Researcher: An arginine stands out in this site, a charged side chain on a strand beside a largely hydrophobic surface. The target is a GIY-YIG domain-containing protein from the Microgenomates group, possibly just one domain, and the binder is an antibody Fv.

Target: MSWYLYITRCADGSLYTGITKNLVRRIREHNTDNKLGAKSLRYRRPVALAYYESFATQSEAARREKSIKRWTRKYKLKLIEGFILKNSC

Starting design: VH: QVQLEQSGAEVKKPGSSVKVSCKASGPTLTIYLVSWVRQAPGQGLEWMGRILPFLGNTNYAQKFQGRVTFTADKSTATSYMELRSLKSEDTAVYYCARQGGLSILLEMDVWGLGTTVTVSS VL: DIVMTQSPLSLPVIPGEPASISCRSSQSLLQSKDLSALDWYLQKPGQSPQLLIYLARLRASGVPDRFSGSGSGTDFTLTISRVEAEDVGVYYCLQNVKGLPPTFGGGTKLEIK

Modeller: All the structures and binding changes here are computed predictions, not observations. Numbering is sequential along each chain. Binder residues carry VH or VL, and the rest are the target's. Each step is compared with the template, the best design so far.

Researcher: What comes of VH S103→D in CDR-H3 with VL D34→N in CDR-L1?

Modeller: A large predicted loss. VH S103 only grazes A48 and L49, and VL D34 lies loosely against Y4 and K21 to V24. The variant has no reliable pose, so either the added charge or the removed one could be responsible.

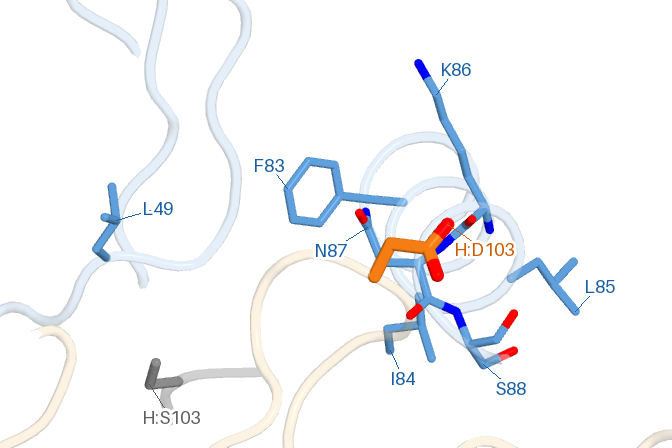
VH S103→D overlaid on the earlier pose near L49 and F83 to S88, with the old side chain gray, the new one orange and the target blue. The close-ups each come from a single predicted structure, whose polar contacts are dashed; the text goes by what most predictions agree on, which may be fewer bonds.

Researcher: And VH R50→Y in CDR-H2 with VH L105→W in CDR-H3?

Modeller: Predicted affinity falls. VH R50 hardly reaches C89, but VH L105 rests against L49, A50, Y52 and F83. Tryptophan may be too bulky there, though the variant cannot be placed confidently and the two changes are inseparable.

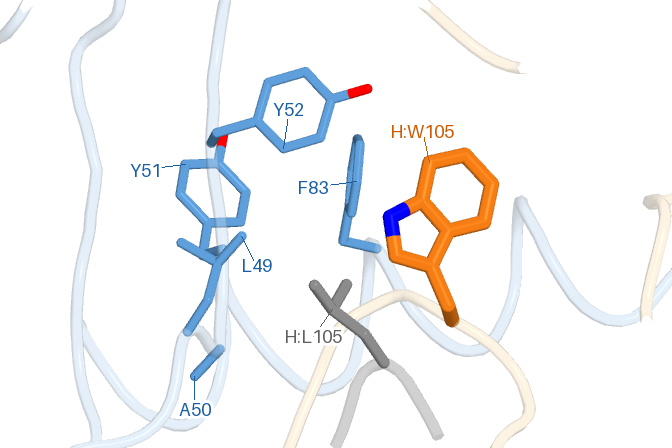
VH L105→W with L49, A50, Y52 and F83.

Researcher: How about VH T58→H in CDR-H2 with VH L102→V in CDR-H3?

Modeller: The predicted effect is strongly negative. VH T58 has no lasting contact, while VH L102 lies against R9. Shorter valine might lose that packing, but no dependable pose shows it.

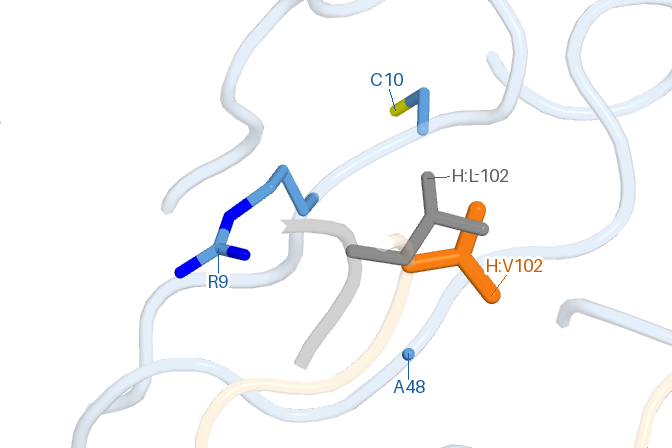
VH L102→V with R9, C10 and A48.

Researcher: What does VH T30→V do alone, in CDR-H1?

Modeller: Predicted affinity falls sharply, and the pose becomes uncertain. VH T30 hydrogen-bonds to E81 through its backbone, which valine could also do, so the contacts don't explain this.

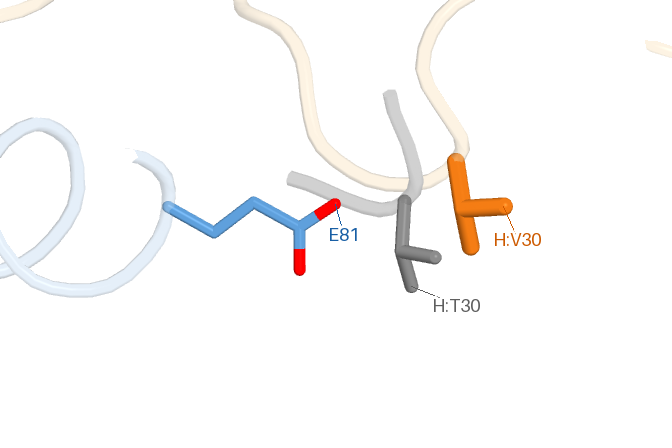
VH T30→V overlaid on the earlier pose beside E81.

Researcher: Take VH G101→Q in CDR-H3 with VL L58→W in CDR-L2.

Modeller: That is a predicted loss. The VH G101 backbone bonds to R9, and VL L58 fits against V24, I27 and L49. Both replacements add bulk and could crowd the interface, though there is no trustworthy pose to check.

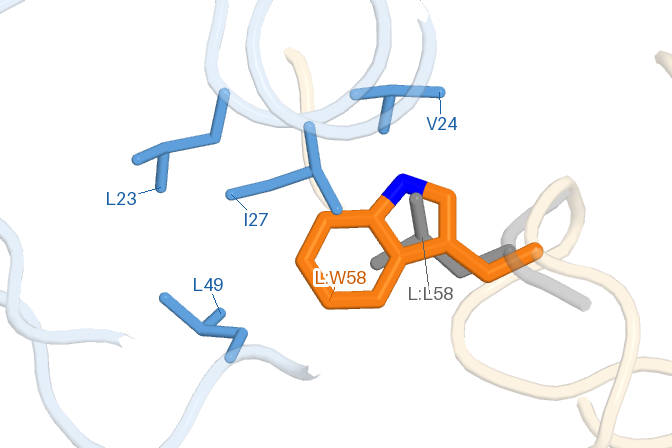
VL L58→W with L23, V24, I27 and L49.

Researcher: What about VL S32→N in CDR-L1?

Modeller: A predicted gain, so this becomes the template. The serine hydrogen-bonds to Y4, whereas the asparagine packs against it, and VL D34 gains a hydrogen bond to the L23 backbone. The longer polar side chain may seat the loop better.

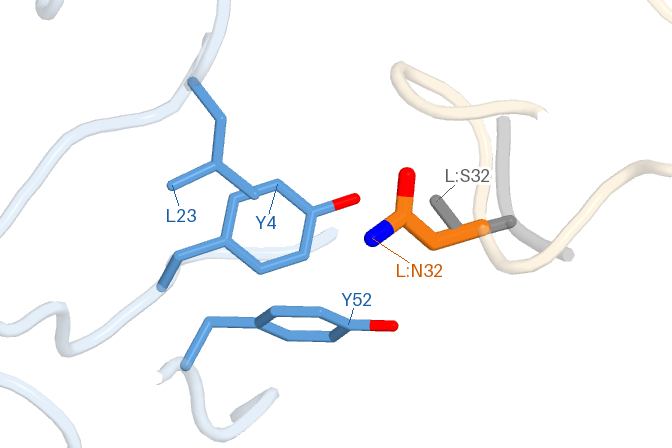
VL S32→N with Y4, L23 and Y52.

Researcher: And VL L58→K?

Modeller: The predicted effect is strongly negative, with no convincing pose. Lysine would bring a charge to where leucine meets nonpolar V24, I27 and L49, and burying it is probably costly.

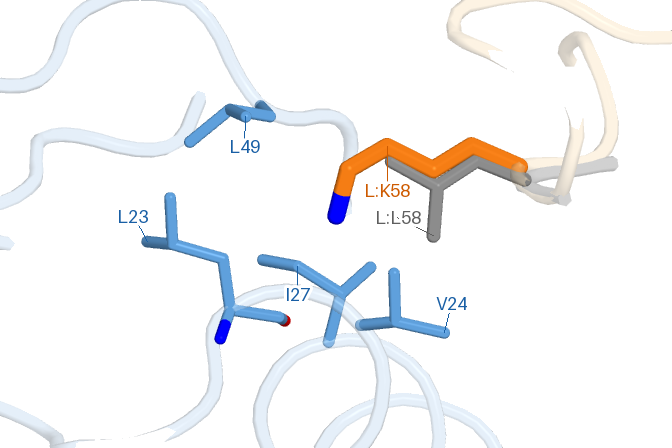
VL L58→K overlaid on the earlier pose near L23, V24, I27 and L49.

Researcher: How does VH I31→V in CDR-H1 fare with VL K98→P in CDR-L3?

Modeller: Predicted affinity rises, and both are carried forward. The smaller valine keeps isoleucine's packing on the helix residues E81, I84 and L85. Proline gives up lysine's hydrogen bond to N87 but still rests against it. It may stiffen the loop, though neither replacement can be credited alone.

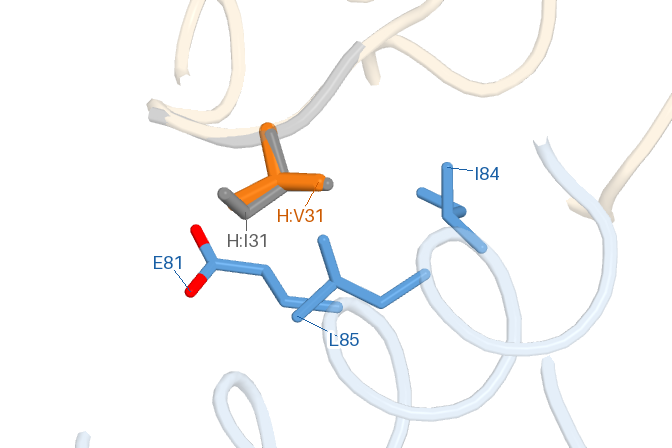
VH I31→V with E81, I84 and L85.

Researcher: What of VH L102→V with VH L106→P, both in CDR-H3?

Modeller: A large predicted loss. Valine scarcely reaches R9, proline loses leucine's packing on N87, and VL P98 also leaves N87. Both variants containing this valine fare badly, which suggests leucine's reach matters, but each has a second replacement.

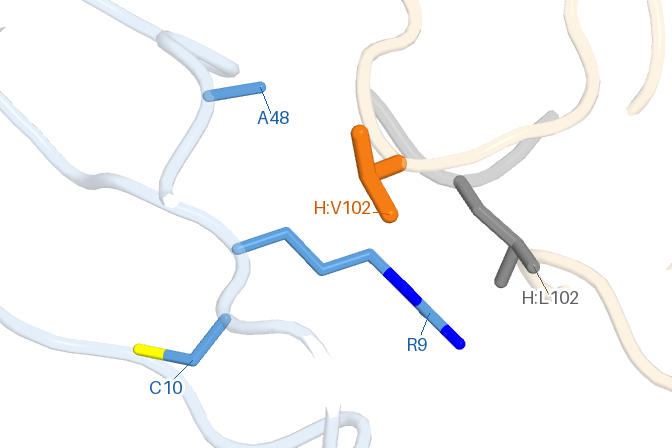
VH L102→V near R9, C10 and A48, with the old binder overlaid on the new pose.

Researcher: Suppose VH V31→I is combined with VH N57→I in CDR-H2.

Modeller: Predicted affinity drops steeply, and the pose shifts. VH residue 31 leaves E81, I84 and L85 to brush R9 and A48, while VH residue 57 moves from C89 to E81. VL K33 loses S2, Y4 and K21. The starting design accommodates VH I31, so VH N57→I is the likelier cause, though that is unproven.

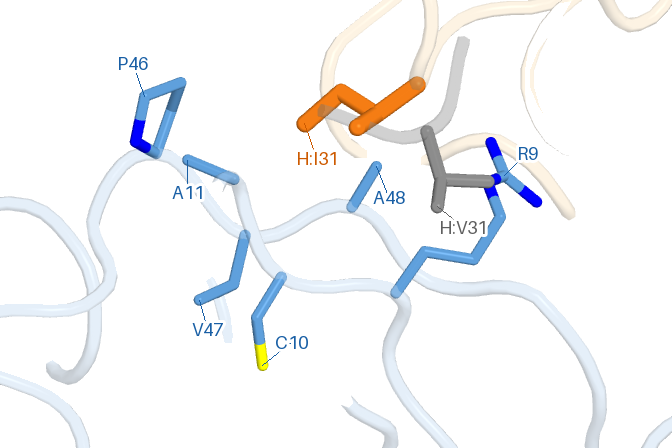
VH V31→I near R9, A11, P46 and A48, with the old binder overlaid on the new pose.

Researcher: And VH G101→L by itself?

Modeller: The predicted effect is strongly negative, and the variant finds no secure pose. The glycine has no steady contact in this template. Given the earlier glutamine variant too, I suspect the loop needs glycine's flexibility or small size.

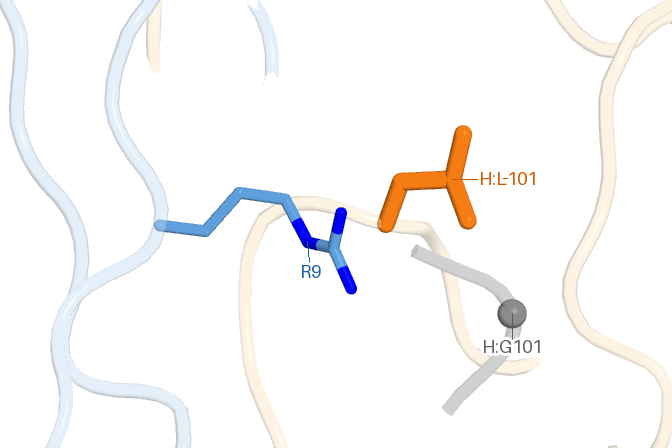
VH G101→L overlaid on the earlier pose beside R9.

Researcher: What happens with VH I104→A in CDR-H3?

Modeller: The predicted effect is positive, making this the template. Isoleucine packs against L49 and A50, whereas alanine forms a backbone-to-backbone hydrogen bond with A50 and nestles against I80 and F83. VH S103 gains a hydrogen bond to R9, and VH L105 takes up packing on L49 and A50. Less bulk apparently lets the loop approach the strand.

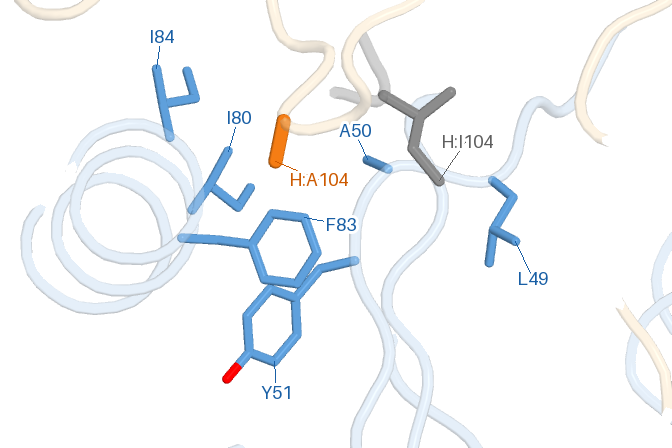
VH I104→A with L49, A50, I80 and F83.

Researcher: What about reversing a charge in CDR-L1, with VL K33→D?

Modeller: Predicted affinity falls. Lysine lies along S2 and Y4 and bonds to the K21 backbone. Aspartate bonds to the S2 backbone and, through its own backbone, to Y4, but the packing disappears, as does that of VL D34 on Y4. The new bonds seem not to replace lysine's long reach.

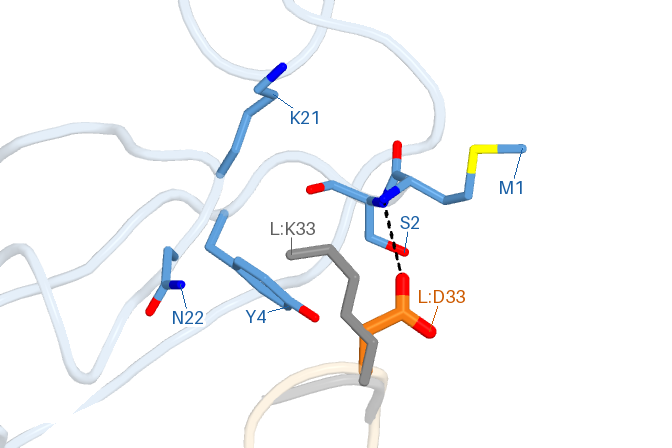
VL K33→D with S2, Y4, K21 and N22.

Researcher: And VH Y32→W in CDR-H1?

Modeller: A predicted loss. Tyrosine just skims I84, and tryptophan makes no steady contact. VH L29 loses its packing on E81 and VH V31 its backbone bond to it, so the larger ring probably disturbs the loop.

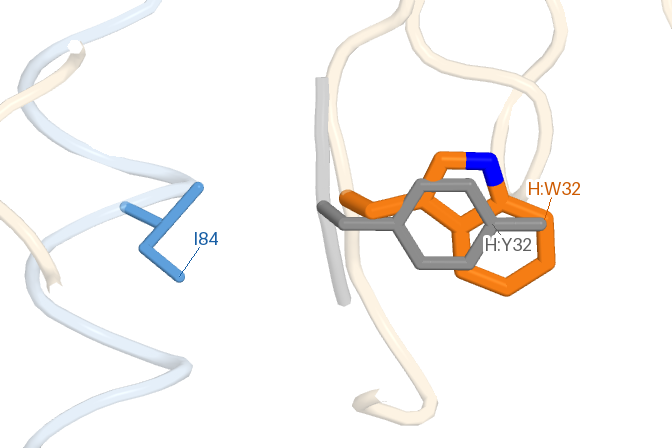
VH Y32→W beside I84.

Researcher: How does VH T30→Y compare?

Modeller: The predicted effect is about neutral, and the template stays. In place of threonine's backbone bond to E81, tyrosine packs against A11 and bonds to its backbone. The pose is different, so this says little about whether tyrosine suits the original one.

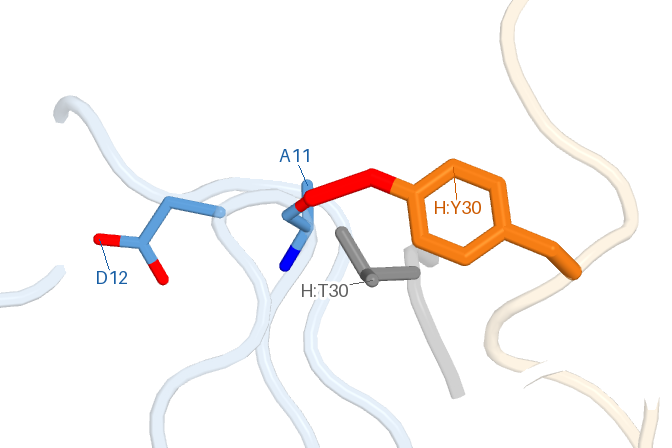
VH T30→Y near A11 and D12, with the old binder overlaid on the new pose.

Researcher: What does VL P98→N do?

Modeller: It lowers predicted affinity. Asparagine keeps proline's packing on N87 and adds a hydrogen bond, so contacts alone don't explain the result. Proline's rigidity may be worth more than that bond.

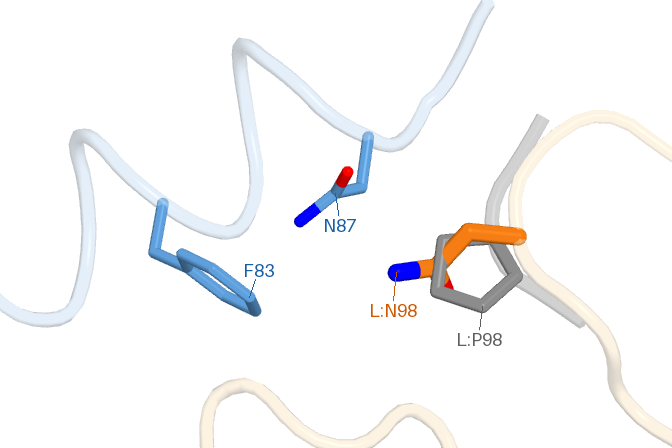
VL P98→N with F83 and N87.

Researcher: And VH N57→K with VH L106→N?

Modeller: A large predicted loss, in a different pose. The asparagine at VH 57 has no steady contact, while lysine packs against E81 and L85 and forms a salt bridge with E81. VH residue 106 loses its faint touch on N87. An attractive charge pair need not improve the whole interface.

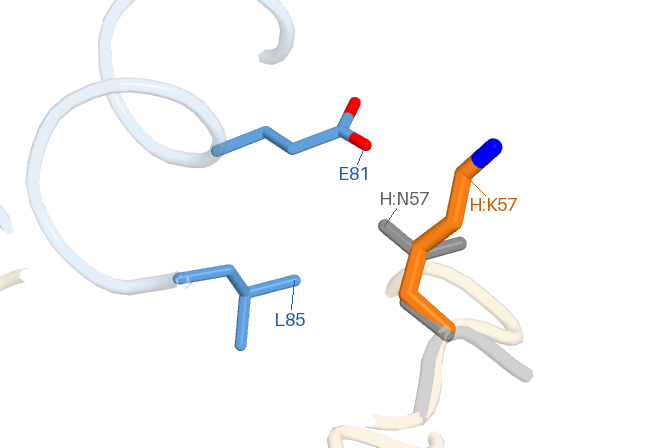
VH N57→K near E81 and L85, with the old binder overlaid on the new pose.

Researcher: Which design is best overall?

Modeller: The one carrying VH I31→V, VH I104→A, VL S32→N and VL K98→P. It shows a large predicted gain over the start, with a confidently modelled interface.

Final design: VH: QVQLEQSGAEVKKPGSSVKVSCKASGPTLTVYLVSWVRQAPGQGLEWMGRILPFLGNTNYAQKFQGRVTFTADKSTATSYMELRSLKSEDTAVYYCARQGGLSALLEMDVWGLGTTVTVSS VL: DIVMTQSPLSLPVIPGEPASISCRSSQSLLQNKDLSALDWYLQKPGQSPQLLIYLARLRASGVPDRFSGSGSGTDFTLTISRVEAEDVGVYYCLQNVPGLPPTFGGGTKLEIK

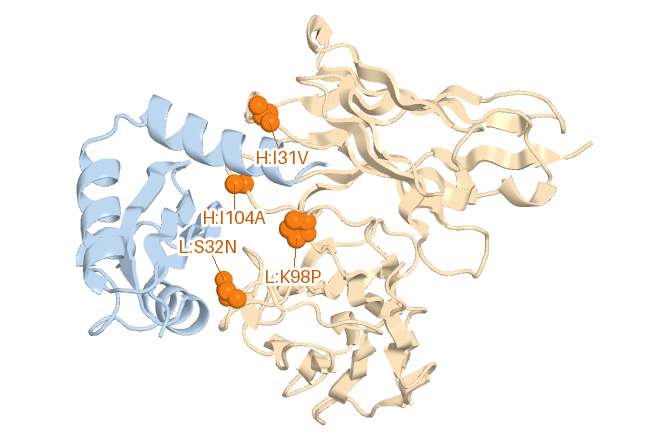
The final complex, with the target pale blue, the binder pale orange and side chains differing from the start as orange spheres.

Researcher: So what does this target want from a binder?

Modeller: The predictions favor moderately sized nonpolar side chains on its hydrophobic surfaces. VH V31, VH L33, VH L52 and VH L55 cover I84 and L85, while the CDR-H1 backbone bonds to E81. VL L58 meets V24, I27 and L49, and VH L105 meets L49, A50 and Y52.

In CDR-H3, they favor flexible VH G101 and small VH A104, whose backbone pairs with A50. R9 receives packing from VH L102, a hydrogen bond from VH S103 and a salt bridge from VH D109. Around Y4 and K21 to L23, the preference is for polar side chains that also pack, namely VL N32, VL K33 and VL D34. Beside N87, VL P98 beats asparagine.

The predictions argue against lysine at VL 58, aspartate at VL 33, valine at VH 30, added bulk at VH 32, VH 101 or VH 104, and new polar contacts that cost existing packing.